Student: The target is a pyridoxamine 5'-phosphate oxidase-related FMN-binding protein.

Target sequence: MMFEHADGQPVLELTDEQSWELLEGTKHGRLVVSVAGEPDIFPVNYVTAGRKIYLRTAPGNKLAQLTINSKVLFETDGILSDQAWSVVLRGSARVLSNSAELEKVEALGLKTWVPTLKDFYVEIDPSSVSGRHFNFGEQPEREI

Starting minibinder: SSMIELLKALLDKLKNADDDSVYPIFRVAFFLLMELRRRAKKEKDEDDEEDRKFLERYRRLFRKFFKNDDDDFDFKKIRALVRAYQ

A model of the two together, with the target as the first chain:
């Protein structure tokens, strides 16, 4: 993927298309939830389809918090030797319950080896996406 | 927030839930309750008598829905029972 920076500008604001290409190419991220103004952050594995985020989770605080308050943030990033990028997504989380939806996300690679009622699948429907790309190129020359 | 506080918040959300969302919220609440019972059994914590009464109250409520001879899941009954137990 090529990111064209203006001359001398180490930070590029990404388009939605570029942001989604990065999200689609990545499998790990961070989910931010909040209840009563108190945020929590969880590392998660995820897949994408149709410009939505899907994840699988067990019962616990993360699942309870996103069920109480569906407004979430999602973030992923990458760091390479000469560049980095980050994508932040705002969206609404929904616990999937019908069999057609469950079959669809399982086909995407969110399979469980032991199918039980304990596994929960979550869809994040985005309301906004923003991304940035950073060149680690030349340091500007300094006189001091 | 503790898992007990989160379970209480889920039950509050459940009693006002739309018919389409009752089942997923109930399922999340049920499995959170089962996890809390598993942890309490393991720790044998006597300081949490009120928490133990709270968990047992809702365990009996949720168990009724799994012992129902009717195959249909009645979302209105779940909502009404949770409202009555609050």
């Amino acid at each position: 993927m090529m990111f064209e920076h203006a001359d001398g500008q180490p930070v590029l604001e990404l388009t939605d298309e570029q942001s989604w290409e990065l999200l689609e190419g990545t499998k790990h991220g961070r989910l931010v939830v909040s209840v009563a103004g108190e945020p929590d952050i969880f590392p998660v594995n995820y897949v994408t389809a149709g410009r939505k985020i899907y994840l699988r989770t067990a019962p616990g605080n993360k699942l309870a918090q996103l069920t109480i308050n569906s407004k979430v943030l999602f973030e992923t990033d990458g760091i390479l030797s000469d560049q980095a990028w980050s994508v932040v997504l705002r969206g609404s989380a929904r616990v999937l319950s019908n069999s057609a939806e469950l079959e669809k996300v399982e086909a995407l690679g969110l399979k469980t080896w032991v199918p039980t009622l304990k596994d929960f699948y979550v869809e994040i429907d985005p309301s906004s996406v923003s991304g940035r790309h950073f060149n680690f190129g030349e340091q500007p020359e300094r006189e001091i | 927030s503790s898992m007990i506080e989160l379970l209480k918040a889920l039950l509050d959300k459940l009693k006002n839930a739309d018919d389409d969302s009752v089942y997923p919220i109930f399922r999340v609440a049920f499995f959170l309750l089962m996890e809390l019972r598993r942890r309490a059994k393991k720790e044998k914590d006597e300081d949490d008598e009120e928490d133990r009464k709270f968990l047992e109250r809702y365990r009996r409520l949720f168990r009724k829905f799994f012992k129902n001879d009717d195959d249909d899941f009645d979302f209105k009954k779940i909502r009404a029972l949770v409202r009555a137990y609050q």

Tutor: All structures and outcomes here are computed predictions, unverified by measurement.

Student: How would you rate L6I with K13T for binding?

Tutor: Very harmful, most likely. The binder's Leu6, in helix 1, lies against target Asn61, Ala64, Gln65 and Ile68. Lys13 touches Thr67 and Ile68 and hydrogen-bonds to the Ile68 backbone. The mutant has no reliable placement. Both replacements are β-branched and less comfortable in a helix, so either could be responsible.

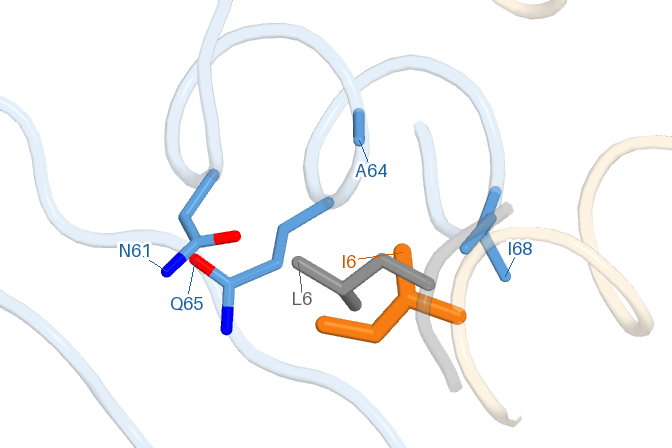
L6I beside Asn61, Ala64, Gln65 and Ile68, with the old side chain gray, the new one orange and target residues blue. Here and below, any dashes link polar atoms that lie close in one sampled model; some don't hold up in repeat predictions, and the text doesn't count them.

Student: Do R27L and F31L push predicted affinity up or down?

Tutor: Far down. In binder helix 2, Arg27 hydrogen-bonds to the target's Asp119 backbone and leans on Phe120, while Phe31 meets Pro59, Lys118 and Phe120. Leucine side chains offer neither that bond nor a ring, but with no dependable pose, the two effects can't be separated.

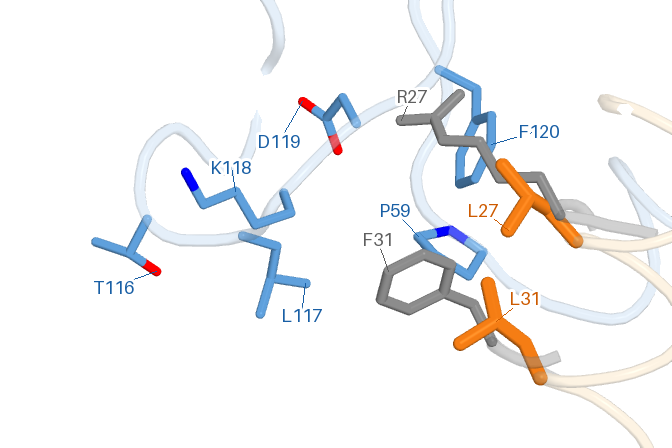
R27L and F31L near target Pro59, Lys118, Asp119 and Phe120.

Student: If L10M and F31I were the only differences from the baseline, would predicted binding stay the same?

Tutor: No, it would fall sharply. The binder's Leu10 nestles against target Ala64, Thr67 and Ile68. Flexible methionine may fit there poorly, or isoleucine at 31 may disturb helix 2. The model can't settle on a bound arrangement.

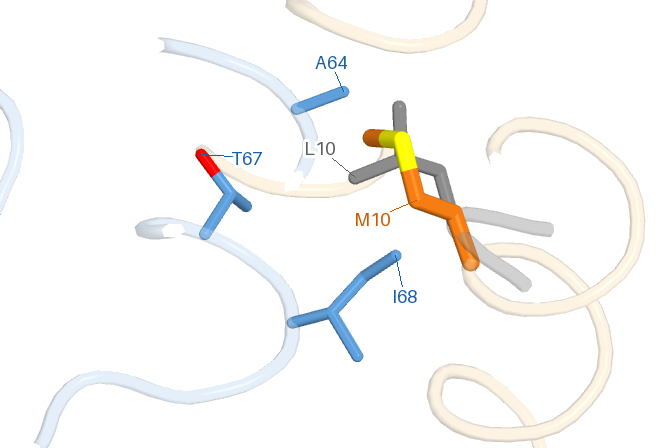
L10M beside target Ala64, Thr67 and Ile68.

Student: Is the target predicted to be bound less tightly after I25S?

Tutor: Yes, less tightly, and the pose becomes uncertain. Binder Ile25 only grazes target Thr67, which explains little. Its hydrophobic bulk may support helix 2 in a way that small, polar serine can't.

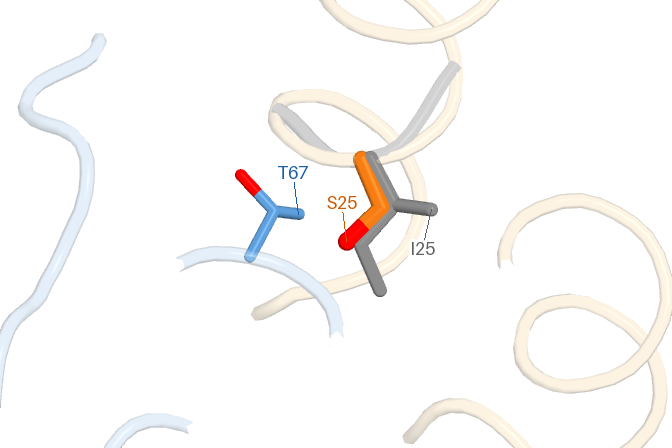
I25S near target Thr67.

Student: Is L32F expected to increase affinity?

Tutor: Yes, an increase is expected, and this becomes the baseline. Binder Leu32 touches target Gly60; phenylalanine reaches Ala64 too. Those tiny residues plausibly leave room for a ring to lie close. The gain comes even though binder Leu6 loses Ala64 and Lys13 loses Thr67.

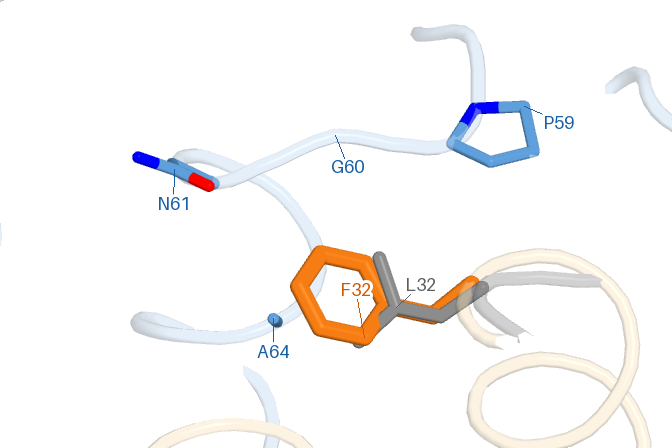
L32F beside target Pro59, Gly60, Asn61 and Ala64.

Student: What's your rating of S21E with Y85N?

Tutor: Beneficial to binding, most likely, so both are carried forward. Neither binder position, in helix 2 and helix 4 respectively, touches the target consistently before or after. The contacts don't explain this gain.

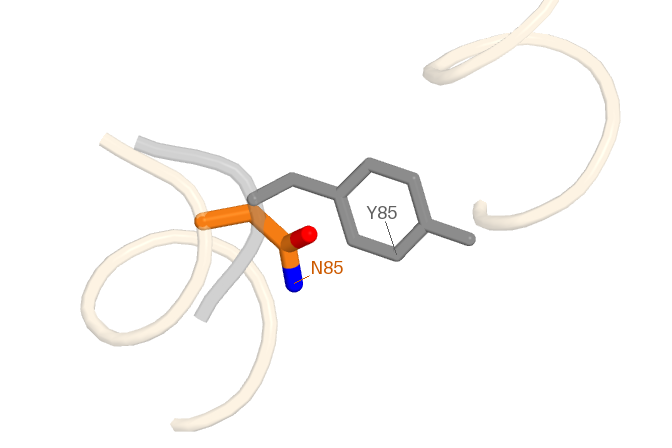
Y85N, with no target residue near enough to draw.

Student: Which way do L6G and K13R move predicted affinity?

Tutor: Steeply down. Binder Leu6 covers target Asn61, Gln65 and Ile68, whereas glycine just brushes Ile68. Arg13 bonds to the Thr67 backbone, giving up lysine's bond and packing with Ile68. Both mutations loosen contact with that hydrophobic side chain, and glycine may also weaken the helix.

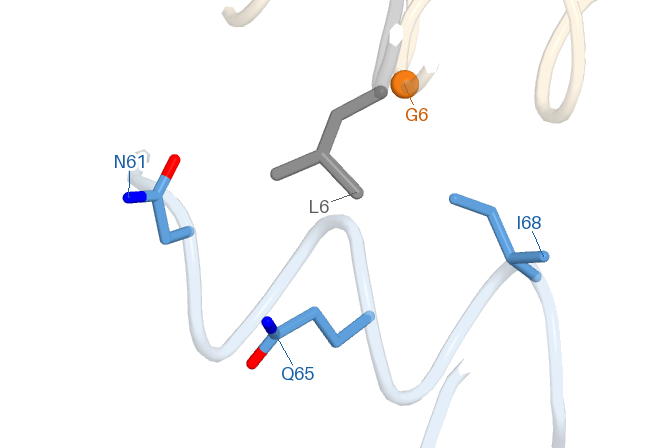
L6G near target Asn61, Gln65 and Ile68.

Student: With only L10M and E21F added, would modelled binding be unchanged?

Tutor: No, it would drop greatly. Binder Met10 keeps leucine's partners, target Ala64, Thr67 and Ile68, and Phe21 gains Arg94 where glutamate had no lasting contact. So the contacts don't account for the loss. L10M appears in both this and an earlier poor mutant, making it suspect, though it isn't isolated.

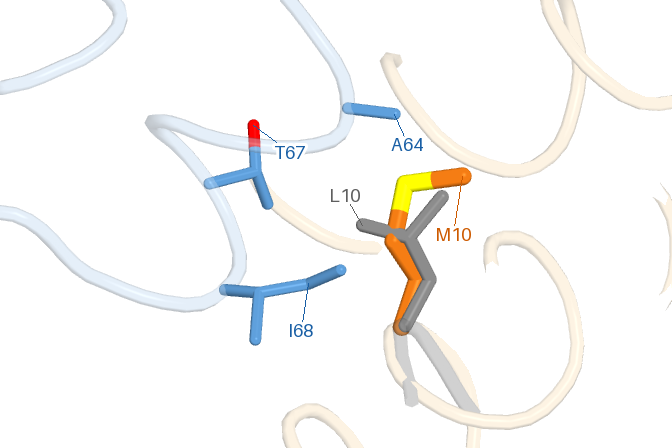
L10M against target Ala64, Thr67 and Ile68.

Student: Should we expect a looser hold after L6S?

Tutor: Yes, looser binding is predicted. Serine at binder position 6 loses target Gln65 and only skims Asn61 and Ile68. This single mutation suggests that leucine's nonpolar bulk matters against the target helix.

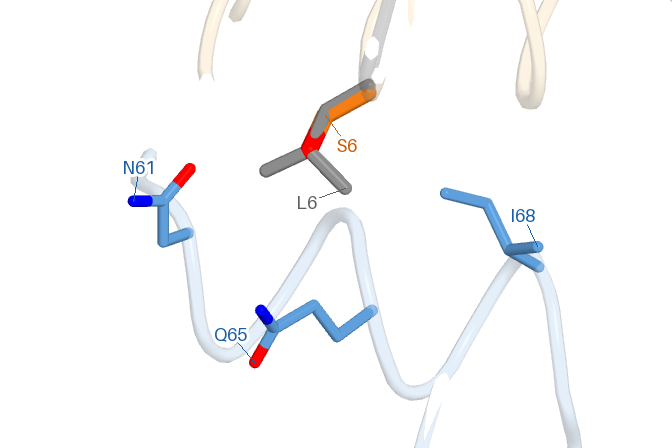
L6S near target Asn61, Gln65 and Ile68.

Student: Are L10R and F32R expected to raise affinity?

Tutor: No, a large decrease is expected, with no credible pose. Binder Leu10 and Phe32 both cover target Ala64, along with Thr67 and Ile68 for the former and Gly60 for the latter. Arginines would probably bury charge on this uncharged patch.

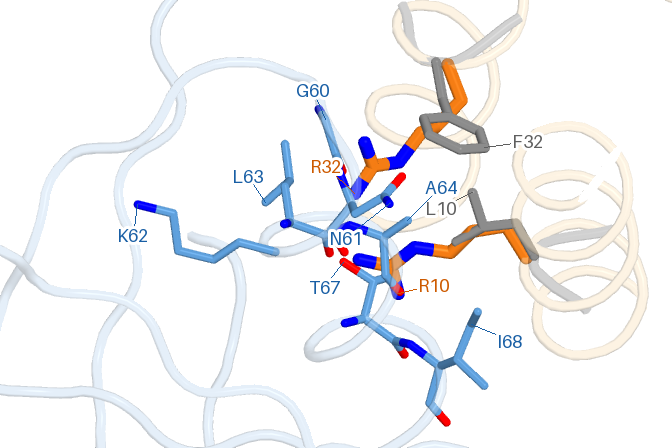
L10R and F32R, laid onto the baseline's pose, near target Gly60, Ala64, Thr67 and Ile68.

Student: How do E35Y and D70E rate?

Tutor: Most likely they help binding, and both join the baseline. Neither original binder residue has a regular target partner. Now Tyr35, in helix 2, rests on target Gly60, and Glu70, in a loop, hydrogen-bonds to Ser97. A flat ring suits exposed backbone, and glutamate reaches farther than aspartate. Either could contribute.

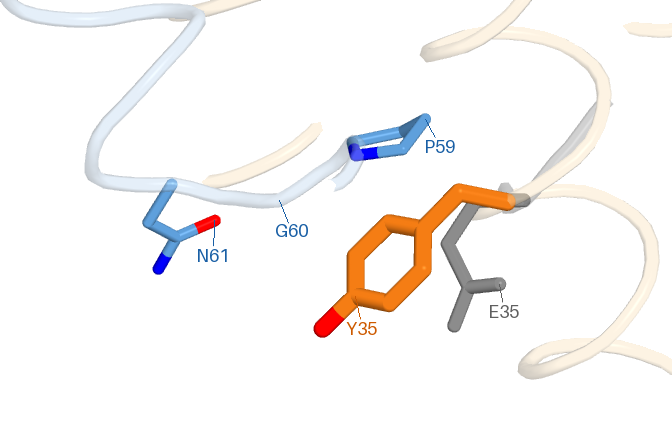
E35Y beside target Pro59, Gly60 and Asn61.

Student: Does predicted affinity go up or down with Y23P and R27S?

Tutor: Down, by a lot. Binder Tyr23 lies on target Ser97, which proline scarcely reaches. Ser27 keeps Phe120 but lacks arginine's backbone bond, made to Leu117 in this baseline. Elsewhere, binder Leu6 loses Asn61, Lys13 stops packing on Ile68, and Glu70 loses its Ser97 bond. Such scattered losses suggest a shifted binder, perhaps because proline distorts helix 2.

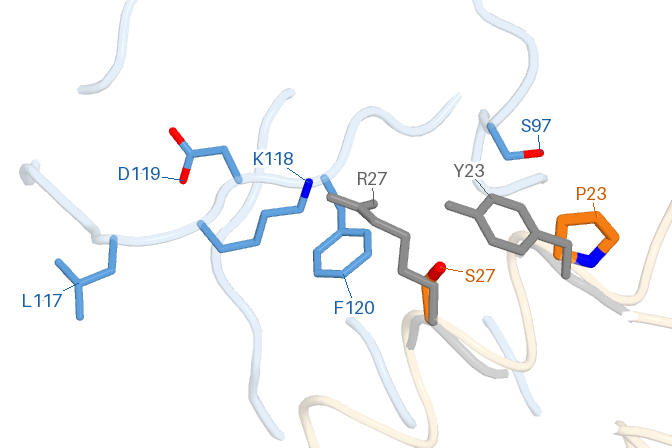
Y23P and R27S near target Ser97, Leu117 and Phe120.

Student: If only F31A and F75P differed from the baseline, would predicted binding hold steady?

Tutor: Yes, roughly, and the baseline stays. Binder Ala31 retains target Pro59 and Phe120 while giving up Leu117 and Lys118. Position 75, in helix 4, is off the interface either way. The ring at 31 seems dispensable, so its loss alone probably doesn't explain the earlier leucine and isoleucine mutants.

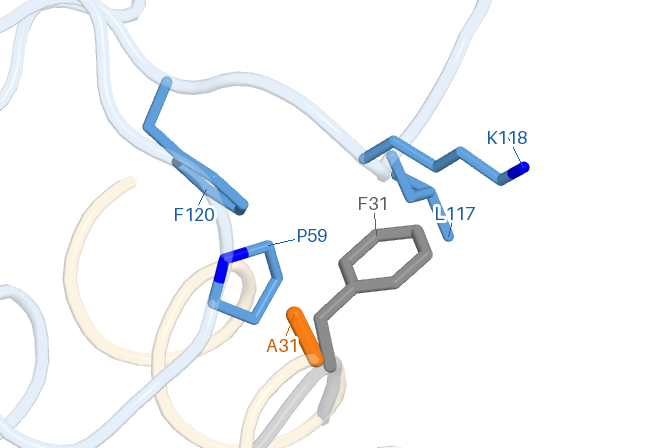
F31A near target Pro59, Leu117, Lys118 and Phe120.

Student: Do S1L and D45L weaken the predicted hold on the target?

Tutor: No, they tighten it, and both are kept. At the binder's N-terminus, leucine finds target Val35, a hydrophobic partner that serine didn't engage. Loop position 45 stays out of contact, and binder Leu6 loses Gln65. The Val35 contact is a plausible cause, but D45L may contribute indirectly.

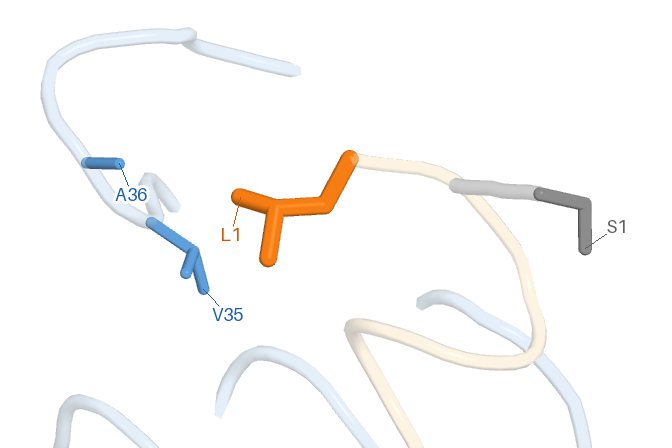
S1L near target Val35 and Ala36, with the old binder laid onto the new pose.

Student: Would you expect higher affinity from M3L with E70D?

Tutor: No, a decrease is expected. Binder Met3, in helix 1, sits against target Asn61, which leucine hardly touches. Asp70 loses glutamate's bond to Ser97. Both replacements are shorter, so lost reach could matter at either site.

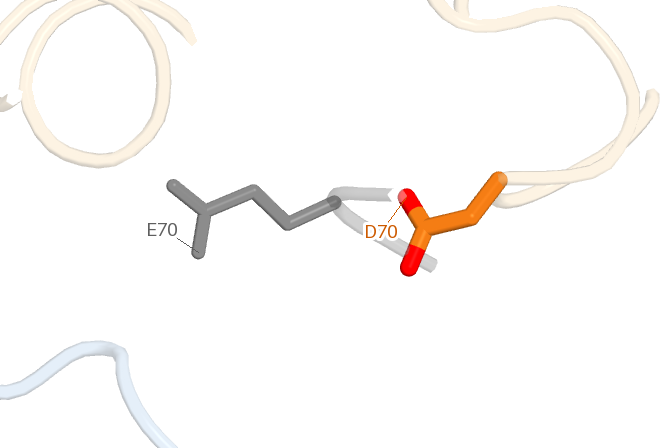
E70D, with the old binder laid onto the new pose and no target residue near enough to draw.

Student: How would you judge F31A with F66A?

Tutor: Neutral for binding, most likely, so neither is adopted. Binder Ala31 again keeps target Pro59 and Phe120 but loses Lys118. Loop position 66 has no stable contact before or after. Binder Leu6 regains Gln65, while Glu70's bond to Ser97 disappears without evident net cost.

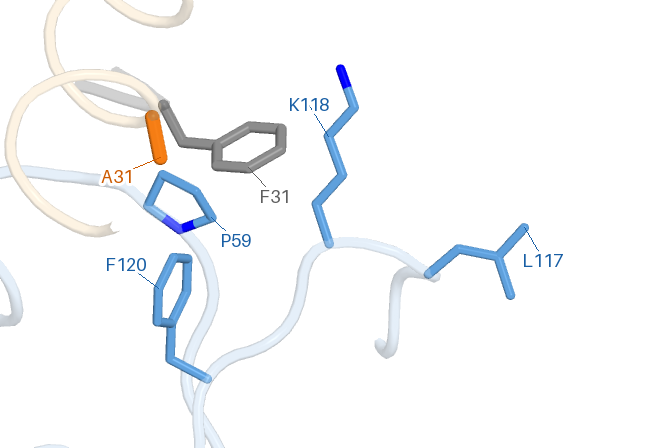
F31A beside target Pro59, Leu117, Lys118 and Phe120.

Student: Does Y58A shift predicted affinity up or down?

Tutor: Down. Binder position 58, in helix 3, doesn't engage the target as either residue. Glu70's bond to target Ser97 goes, but it also went in the preceding neutral mutant. Perhaps the tyrosine braces the binder's fold; the contacts leave the cause open.

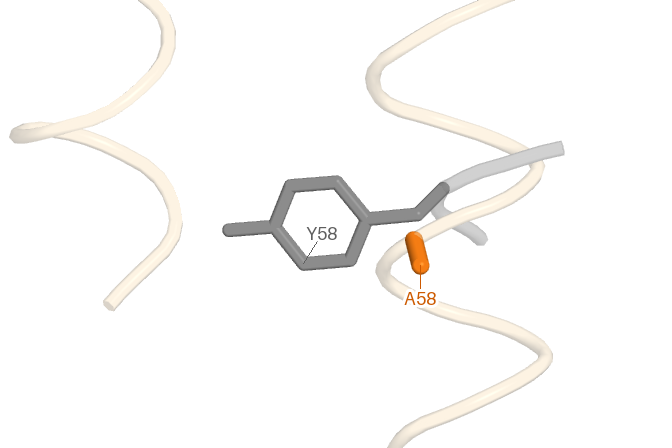
Y58A, with no target residue close enough to show.

Student: Would predicted binding remain the same with just F31A and L81K?

Tutor: Yes, about the same, so the baseline stands. Binder Ala31 holds target Pro59 and Phe120 without Lys118, position 81 in helix 4 stays off the interface, and Glu70 loses Ser97. Alanine at 31 is again tolerated, though always alongside another mutation.

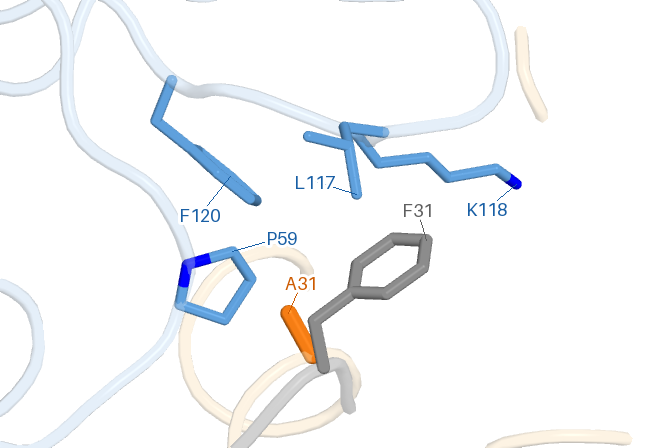
F31A with target Pro59, Leu117, Lys118 and Phe120.

Student: Which design is best overall?

Tutor: The one carrying S1L, S21E, L32F, E35Y, D45L, D70E and Y85N. It is predicted to bind far better than the start, with a confidently modelled interface.

Final sequence: LSMIELLKALLDKLKNADDDEVYPIFRVAFFFLMYLRRRAKKEKLEDDEEDRKFLERYRRLFRKFFKNDEDDFDFKKIRALVRANQ

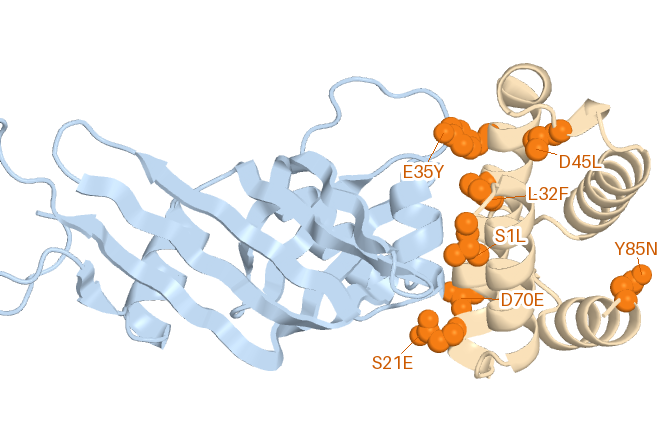
The final complex, with the target pale blue, the binder pale orange and side chains that differ from the start as orange spheres.

Student: What does this target want from a binder?

Tutor: The predictions favor nonpolar cover for the target helix running from Asn61 to Ile68. Binder Leu6, Ala9, Leu10 and Ile25 supply it, with Met3 on Asn61 and Lys13 bonding to the Ile68 backbone. Binder Val28 bridges target Leu63, Thr67, Val95 and Phe120, and Pro24 meets Val95 and Ser97, though neither is varied here.

They also favor rings over target Pro59, Gly60 and Ala64, from binder Phe32 and Tyr35; only Phe32's benefit is isolated. Less certain preferences are binder Leu1 on target Val35, Tyr23 and Glu70 at Ser97, and the long Arg27 beside Phe120. Position 31 appears to accept phenylalanine or alanine.

They argue against serine at binder positions 6 and 25 and against alanine at 58, even though it is away from the interface. On evidence from paired mutations, also avoid arginine at 10 and 32, methionine at 10, glycine at 6, proline at 23 and shorter side chains at 27.